# Reading an antibody interface on an Acidilobus PPC domain

The target is a PPC domain-containing protein from the archaeon Acidilobus, and the sequence here may be just one domain of it.

Target sequence: MRAVEVSLSPSSLIIARLHPGEELLESVRQLSRKYSISGGLIVAIGGLKHLEVGVYKQGKYDVQSFDAGEGETIELTSAVGSLALDETGAPSPHIHVTAALPDHQPVSGHLLKGVVSPLAEVFIVSASGTLRRLMDQSIGLPALTL

The binder is an antibody Fv, with each chain numbered sequentially.

Starting sequences: VH: EVQLVESGGGLVQPKGSLKLSCAASGFKFFFNTMNWVRQAPGKGLEWVARIYNIFDSYVTYYADSVKDRFTISRDDSQSMLYLQMNNLKTEDTAMYYCVRSSFGYWGQGTSVTVSS VL: DIQMTQSPASLSASVGETVTITCRASGNINDYFAWFQQKQGKSPQLLVYNADSLADGVPSRFSGSGSGTQYSLKINSLQPEDFGSYYCQHAAEYGSTFGGGTKLEIK

This is the structural model for those sequences.
């Protein structure tokens, strides 16, 4: 186990309401840039018109897409993730979701795309300092560098 | 062991086209942002293009010198990186390197010569 | 766009000497900064990342330092295998920028 203790930033909670057509990951990246968030916890709930999720399978992500029809929504019941910066300083959100399709069937996975409709609420708890997500050679994938 | 092997270089006339390939092995390619970097004979290094991974929606960026002429792409199922080069100019003559982000792993390069 | 001004363009030194190569950025790059070595006829090799972290397998006689807009690579006790070209690099989301290079030659 690797762990670090960090302080919260002075403005430690960022709250955003996303509008129809906005995309959840890109909105988190924009919030990271706008508020200079270099590390933190992401939580979101809301409704989606379009959802793409993946699971790791045999060396790649097995991606599934879901669309809500007219008058329907995909209920984003939870989105939880971490925000860090990559080796270039770019925002690197890592978010997993659970959602309910219009027929209440659950879907979940690594968030690849979430198009909001009718709205979503995003909360970011901002840490002081910089968290990075870099390649970890021992496991062969980008990881929080602690 | 990490390996990046470029191919597809050669001699081409101005305004011609060429497609470079890079075969990757020894690491989980789909997790990695990939780059092309070039070096003209006797000159320094010049970054050319970048393609992010699936988690950043495969977003691409290009150096101004190649924008609208070059297209970077990838095939994660085959662990391949590509550079489609169109409307080539003599100043595109260089060794082209396939580079994994954080720039710790570079291929050996493939040579492109643009001359009449 | 961030521009990287690397100096000197060339440098002659004897084995055992200590040399310093510098890079100046046109704006603050927050240590998203690296150094590379390129030997004649070979691909570049990463020496230093995050301004001051040595890449795996790089001898401890190499060190990086600096912050903000000023960065340096120091080579203590220069060895014959150290001559070649050196490049600094700034990385950003939208791309990367290399310095013009420094050719290190043995006297």
């Amino acid at each position: 186990m690797r762990a670090v203790e960090v302080s919260l930033s002075p403005s430690s909670l960022i709250i955003a309401r996303l509008h129809p057509g906005e995309e959840l990951l890109e909105s988190v990246r924009q919030l990271s840039r706008k508020y200079s968030i270099s590390g933190g916890l992401i939580v979101a709930i809301g409704g989606l018109k379009h959802l793409e999720v993946g699971v790791y399978k045999q060396g790649k992500y097995d991606v599934q897409s879901f669309d809500a029809g007219e008058g329907e929504t995909i209920e984003l019941t939870s989105a939880v993730g971490s925000l860090a910066l990559d080796e270039t300083g770019a925002p690197s959100p890592h978010i997993h979701v659970t959602a309910a399709l219009p027929d209440h069937q659950p879907v979940s996975g690594h968030l690849l795309k979430g198009v909001v409709s009718p709205l979503a609420e995003v909360f970011i708890v901002s840490a002081s300092g910089t968290l990075r997500r870099l390649m970890d050679q021992s496991i062969g994938l980008p990881a929080l560098t602690l | 062991e990490v390996q990046l092997v470029e191919s597809g270089g050669g001699l081409v006339q101005p305004k011609g086209s060429l497609k470079l390939s890079c075969a990757a092995s020894g690491f989980k390619f789909f997790f990695n942002t990939m780059n092309w970097v070039r070096q003209a004979p006797g000159k320094g290094l010049e970054w050319v293009a970048r393609i992010y991974n699936i988690f950043d929606s495969y977003v691409t960026y290009y150096a101004d010198s190649v924008k609208d002429r070059f297209t970077i792409s990838r095939d994660d199922s085959q662990s391949m990186l590509y550079l489609q080069m169109n409307n080539l100019k003599t100043e595109d003559t260089a060794m082209y390197y396939c580079v994994r982000s954080s720039f710790g792993y570079w291929g050996q390069g493939t040579s492109v010569t643009v001359s009449s | 766009d961030i521009q990287m001004t690397q100096s000197p363009a060339s440098l002659s030194a004897s084995v055992g000497e200590t040399v310093t190569i510098t890079c100046r950025a046109s704006g603050n790059i927050n240590d998203y900064f690296a150094w590379f070595q390129q030997k004649q006829g070979k691909s570049p090799q990463l020496l230093v990342y995050n301004a001051d972290s040595l890449a795996d397998g790089v001898p401890s006689r190499f060190s990086g330092s600096g912050s903000g807009t000023q960065y340096s690579l120091k080579i203590n006790s220069l060895q014959p295998e150290d001559f070649g070209s050196y490049y600094c690099q700034h990385a950003a989301e939208y791309g990367s920028t290399f310095g013009g290079g420094t050719k290190l030659e043995i006297k």

The site on the target combines aromatic and hydrophobic strand residues (Tyr56, Tyr61, His110, Leu112, Leu141, Pro142) with a polar loop at Glu87 and Thr88. Helical Arg29 and Arg33 add positive charge. Structures and outcomes throughout are a model's predictions, plausible but untested by experiment.

## Step 1

What does light p.Tyr32Ser do to the starting design?

Prediction: It gives a poorer predicted binder and is dropped. Light Tyr32, in CDR-L1, rests against target Thr88, Gly89 and Arg132. With serine, the antibody cannot be placed reliably, which suggests that the large ring helps seat it.

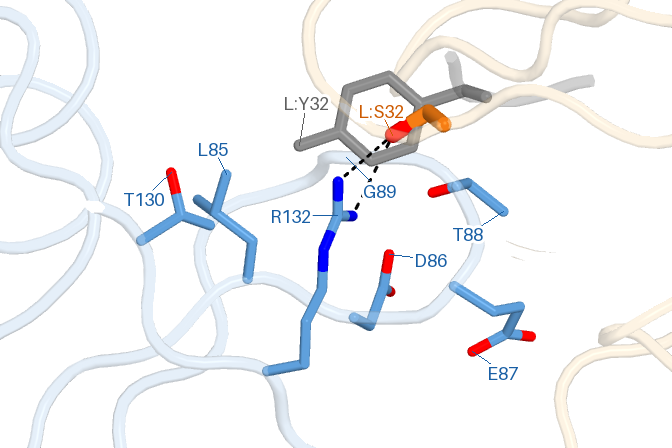
Light p.Tyr32Ser, with the old side chain gray, the new one orange and target residues, including Thr88, Gly89 and Arg132, blue. These views use one predicted model apiece and draw its polar contacts as dashes; the text follows the consensus of the predictions, so the two can differ.

## Step 2

How does heavy p.Phe55Thr + light p.Glu93Tyr fare?

Prediction: The calculation disfavors the pair, so the starting design stays. Heavy Phe55, in CDR-H2, lies against target Tyr61, His110 and Leu112 and has a backbone hydrogen bond to Arg29. Light Glu93, in CDR-L3, forms a salt bridge with target Arg33 and touches Ala90.

The variant has no dependable bound arrangement. Losing the ring, the charge or both could be responsible.

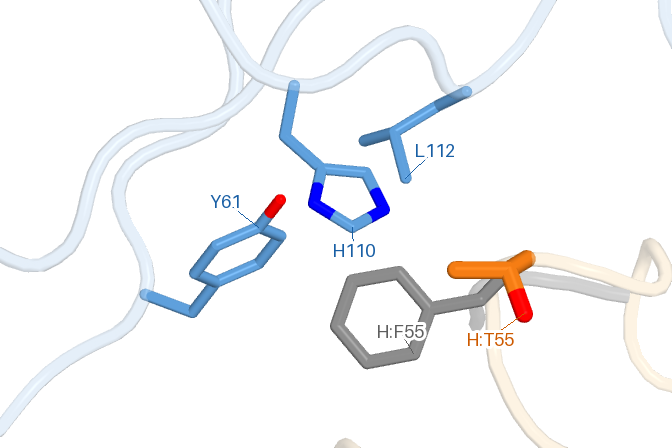
Heavy p.Phe55Thr beside target Tyr61, His110 and Leu112.

## Step 3

What comes of heavy p.Phe31Tyr + light p.Ala91Ile?

Prediction: This is a better predicted binder, and both mutations carry forward. Heavy residue 31, in CDR-H1, meets target Leu141 and Pro142 before and after gaining a hydroxyl. Light residue 91, in CDR-L3, likewise stays against target Thr88.

The larger isoleucine may fit that loop more snugly, but the unchanged partners do not reveal which mutation helps.

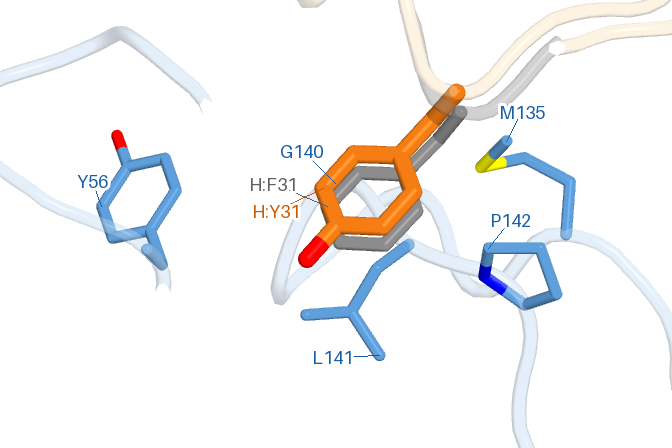
Heavy p.Phe31Tyr among target Tyr56, Met135, Leu141 and Pro142.

## Step 4

What is the effect of light p.Ala92Thr + light p.Glu93Trp?

Prediction: The pair is predicted to be harmful and is set aside. Light residue 92 only grazes target Thr88 in either form. Light Trp93 keeps the contact with target Ala90 but cannot replace glutamate's salt bridge to Arg33.

Elsewhere, heavy Ile54 leaves target Leu112, while heavy Ser101 and Tyr105 pick up target Met135 and Gln137, respectively. The lost charge pair is a plausible cost, though it is not tested alone.

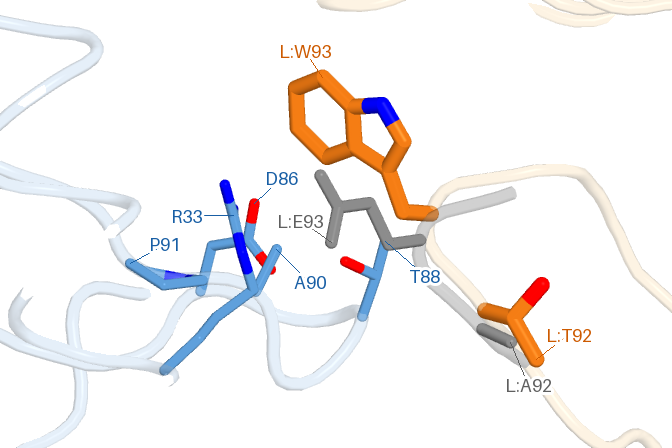
Light p.Ala92Thr + light p.Glu93Trp near target Arg33, Thr88 and Ala90.

## Step 5

What happens with heavy p.Arg50Gly?

Prediction: The result is a predicted loss, and arginine stays. Heavy Arg50, in CDR-H2, hardly reaches target Thr88, yet glycine leaves the antibody's placement uncertain. So faint a contact does not explain the outcome. Arginine may support the antibody's own loops in a way that flexible glycine cannot.

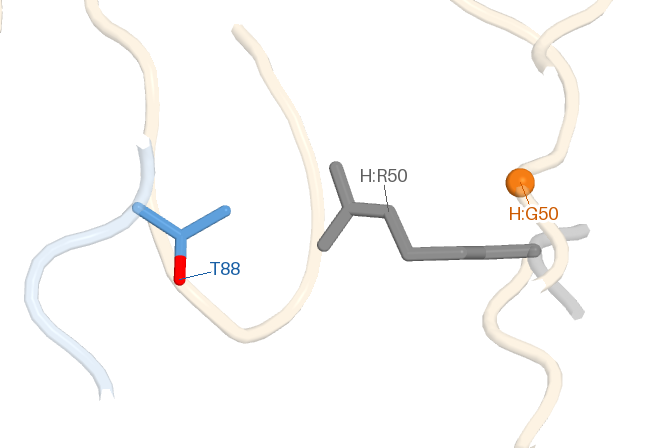
Heavy p.Arg50Gly with target Thr88.

## Step 6

Where does heavy p.Phe55Met + light p.Tyr32Asn lead?

Prediction: It yields a poorer predicted binder, and neither mutation is kept. Two rings go at once: heavy Phe55 from target Tyr61, His110 and Leu112, and light Tyr32 from target Glu87, Thr88, Gly89 and Arg132.

No trustworthy complex emerges. A flexible methionine and a short amide may be inadequate substitutes for broad aromatic faces, but their effects cannot be separated.

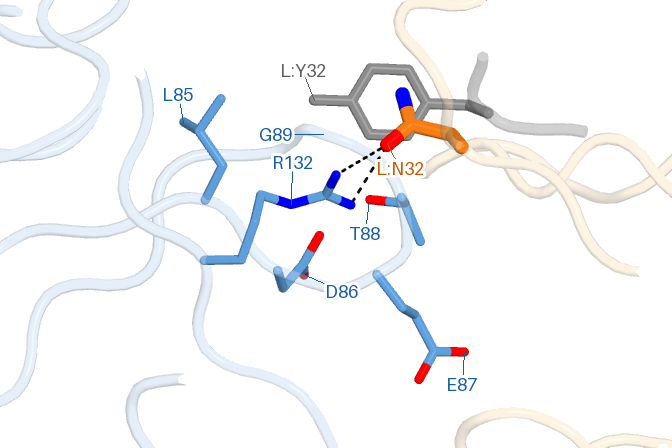
Light p.Tyr32Asn beside target Glu87, Thr88, Gly89 and Arg132.

## Step 7

How does the design respond to heavy p.Phe103His?

Prediction: The calculation favors it, making this the best design so far. Heavy Phe103, in CDR-H3, has no consistent target partner, whereas histidine settles against Met135 and Gln137. A smaller, polar ring plausibly suits this partly greasy, partly polar surface.

Other contacts shift too. Heavy Lys28 trades packing against target Tyr56 for a hydrogen bond to the Ile139 backbone, and heavy Tyr52 gains a hydrogen bond to target Thr88. Target Glu87 gains contact with heavy Ser101 but loses a backbone hydrogen bond from heavy Ser102.

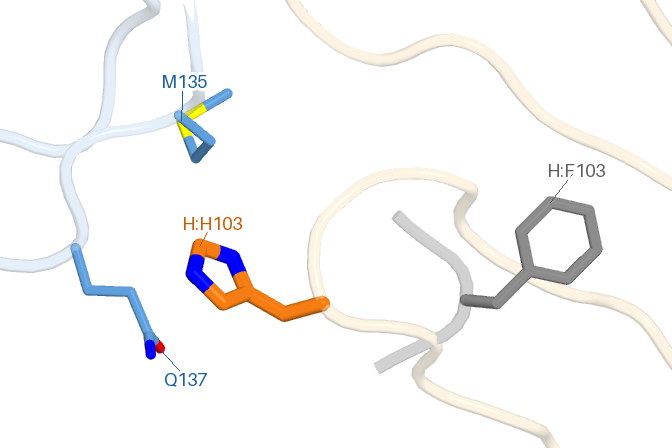
Heavy p.Phe103His near target Met135 and Gln137, with the old binder overlaid on the new pose.

## Step 8

What does heavy p.Tyr105Arg bring?

Prediction: It is predicted to be harmless, but offers no clear gain and is not kept. Both side chains at this CDR-H3 position merely brush target Gln137, which may be why swapping a ring for a positive charge matters so little.

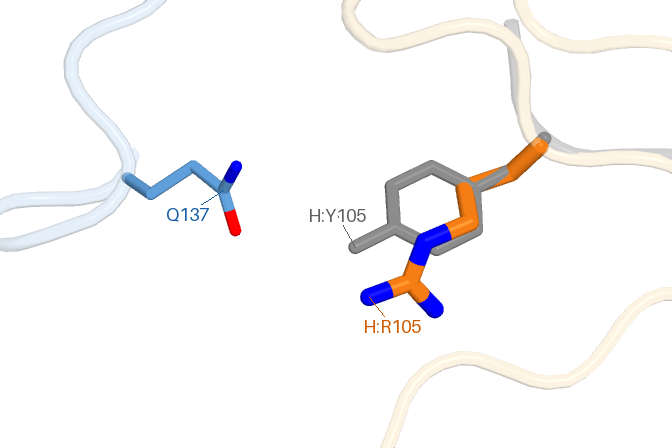
Heavy p.Tyr105Arg with target Gln137.

## Step 9

How does heavy p.Ser57Ala compare with the best design so far?

Prediction: The calculation finds them about equal, so serine remains. Heavy Ser57, in CDR-H2, skims target Leu112, and alanine makes no lasting contact. Target Glu87 meanwhile exchanges heavy Ser101 for light Tyr32 as a packing partner. The removed hydroxyl appears dispensable in this setting.

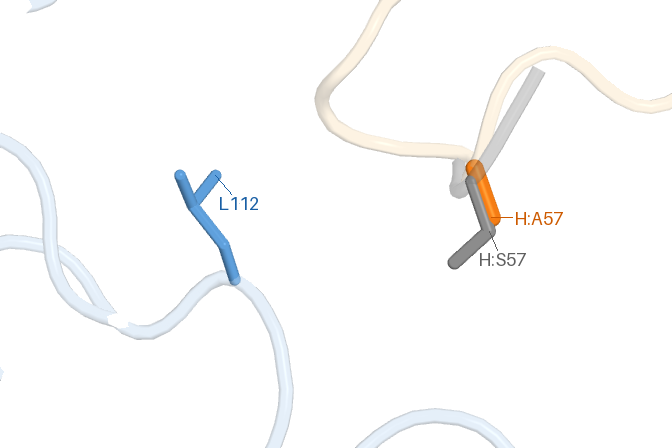
Heavy p.Ser57Ala with target Leu112.

## Step 10

What follows from heavy p.Phe55Ser + heavy p.Ser101Phe + light p.Ile91Val?

Prediction: Together they are a predicted loss, and all are discarded. Heavy Ser55 preserves the backbone hydrogen bond to target Arg29 but gives up Tyr61, His110 and Leu112. Heavy Phe101, in CDR-H3, loses serine's contact with target Glu87, while light Val91 still meets target Thr88.

Heavy Ser102 also leaves target Met135. New contacts from heavy Tyr31 to target Tyr56 and heavy Arg100 to target Gln137 apparently fail to offset the lost packing.

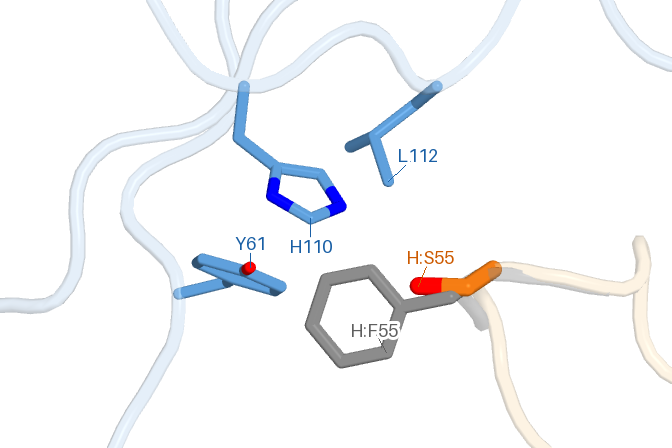
Heavy p.Phe55Ser beside target Tyr61, His110 and Leu112.

## Step 11

What about heavy p.Ile54Val + heavy p.Phe55Met?

Prediction: This CDR-H2 pair is disfavored by the calculation and goes no further. Both original residues press against target Leu112. Valine, one carbon smaller than isoleucine, scarcely reaches it. Methionine loses it while retaining target Tyr61, His110 and the backbone bond to Arg29.

Hydrophobic character alone seems insufficient here, and covering target Leu112 probably takes reach and shape too.

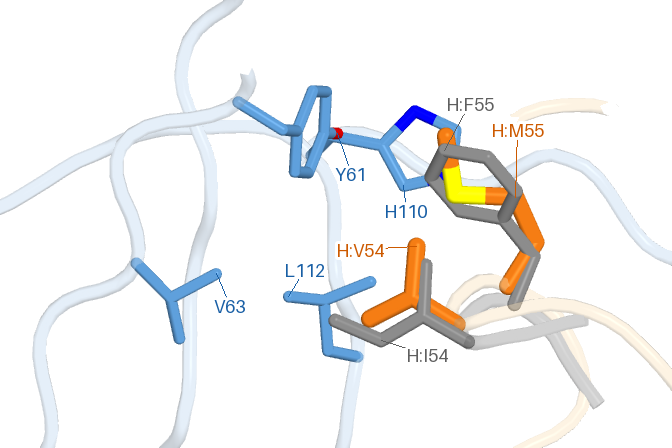
Heavy p.Ile54Val + heavy p.Phe55Met among target Tyr61, Val63, His110 and Leu112.

## Step 12

How does heavy p.Ser101Val turn out?

Prediction: It is predicted to be helpful and joins the best design so far. Both residues sit against target Glu87, so the contacts offer no clear explanation. A compact, branched valine might fill the space better or steady CDR-H3.

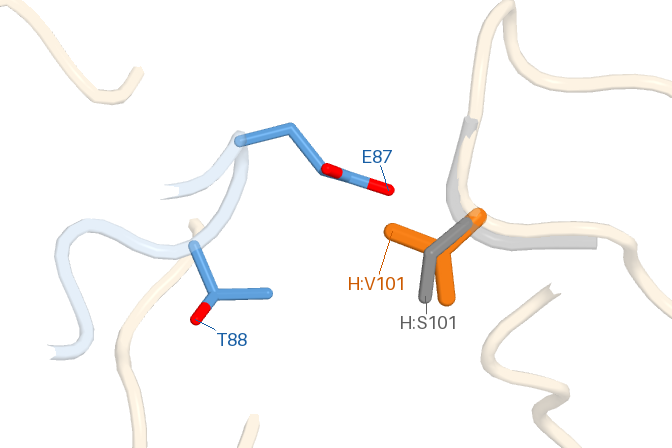
Heavy p.Ser101Val near target Glu87 and Thr88.

## Step 13

What does light p.Ala92Ser do?

Prediction: The computed effect is about neutral, and the mutation is not adopted at this step. Serine, like alanine, makes only glancing contact with target Thr88, so its hydroxyl seems to add little.

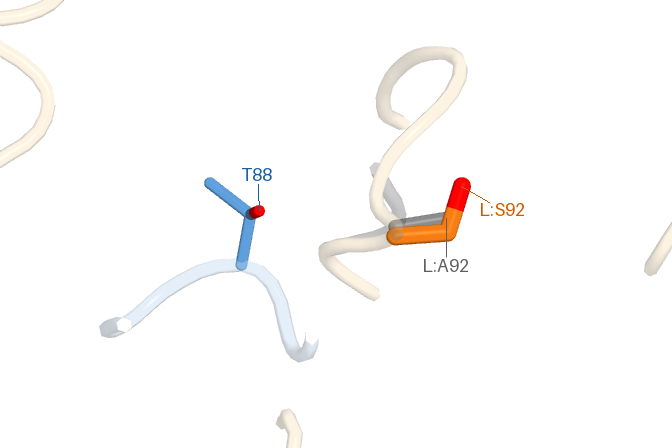
Light p.Ala92Ser with target Thr88.

## Step 14

How does heavy p.Tyr52Glu + heavy p.Asp56Leu + light p.Tyr32Ser fare?

Prediction: The variant is a poorer predicted binder and is dropped. In CDR-H2, heavy Tyr52 packs against and hydrogen-bonds to target Thr88. Glutamate loses both interactions and puts a negative charge near target Asp86. Heavy Leu56 touches target Ser92, removing both aspartate's salt bridge to Arg29 and its like-charge approach to Asp86.

Light Ser32 hydrogen-bonds to target Arg132 but lacks tyrosine's packing. Heavy Arg50 gains contact with target Thr88, while hydrogen bonds from heavy Lys28 to target Ile139 and heavy Phe55 to target Arg29 disappear. The missing rings and new repulsion are likely costs, though only the light mutation has been tested alone.

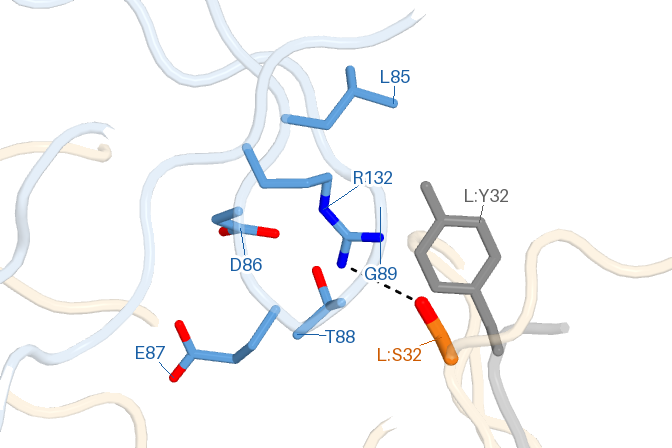
Light p.Tyr32Ser among target Glu87, Thr88, Gly89 and Arg132.

## Step 15

What comes of heavy p.Asp56Leu + heavy p.Val101Ser + light p.Ala92Ser?

Prediction: The combination is a predicted gain, and all three are kept. Heavy Leu56 lightly brushes target Arg29, Asp86, Ala90, Pro91 and Ser92, again removing both the salt bridge and the like-charge pairing. Heavy residue 101 stays against target Glu87, and light residue 92 still grazes target Thr88.

Heavy Ser57 now hydrogen-bonds to target Arg29 in place of the heavy Phe55 backbone. Heavy Arg50 and Tyr52 gain packing against target Thr88 and Ala90, respectively, while heavy Lys28 loses its bond to target Ile139.

Relief of repulsion near target Asp86 is a reasonable inference, since the other mutations undo an earlier gain and repeat a neutral change. Still, no variant isolates the leucine.

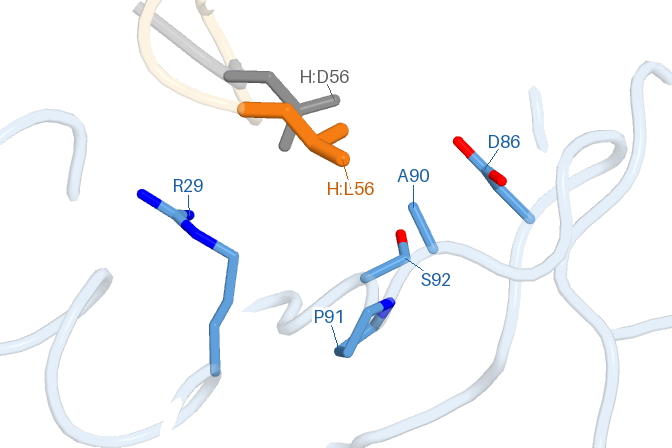
Heavy p.Asp56Leu among target Arg29, Asp86, Ala90, Pro91 and Ser92.

## The resulting design

Step 15 gives the overall best, a far better predicted binder than the start, with a confidently modelled interface. It carries heavy p.Phe31Tyr + heavy p.Asp56Leu + heavy p.Phe103His + light p.Ala91Ile + light p.Ala92Ser, with heavy residue 101 back at serine.

Final sequences: VH: EVQLVESGGGLVQPKGSLKLSCAASGFKFFYNTMNWVRQAPGKGLEWVARIYNIFLSYVTYYADSVKDRFTISRDDSQSMLYLQMNNLKTEDTAMYYCVRSSHGYWGQGTSVTVSS VL: DIQMTQSPASLSASVGETVTITCRASGNINDYFAWFQQKQGKSPQLLVYNADSLADGVPSRFSGSGSGTQYSLKINSLQPEDFGSYYCQHISEYGSTFGGGTKLEIK

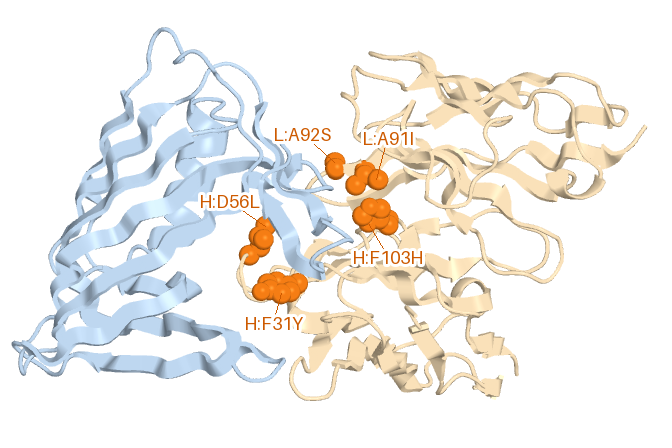
The whole final complex, with the target pale blue, the binder pale orange and side chains that differ from the start as orange spheres.

## What this target wants

The predictions favor large, well-fitted side chains over the target's strands. Heavy Phe30 covers target Tyr56 and Tyr61, and heavy Tyr31 covers Leu141 and Pro142. Heavy Ile54 and Phe55 share target Leu112, with the ring also reaching Tyr61 and His110. Beside target Met135 and Gln137, histidine is preferred to phenylalanine at heavy 103.

Around target Thr88, the favored design gathers heavy Arg50 and Tyr52 with light Tyr32 and Ile91. A compact serine or valine at heavy 101 meets target Glu87. Acidic light Glu93 pairs with target Arg33, while target Arg29 can make do with a neutral hydrogen bond from heavy Ser57.

The calculations argue against shrinking light Tyr32 or heavy Arg50, and disfavor every tested combination that replaces heavy Phe55 or light Glu93. More tentatively, they favor keeping negative charge at heavy 52 and 56 away from target Asp86, even at the price of a salt bridge.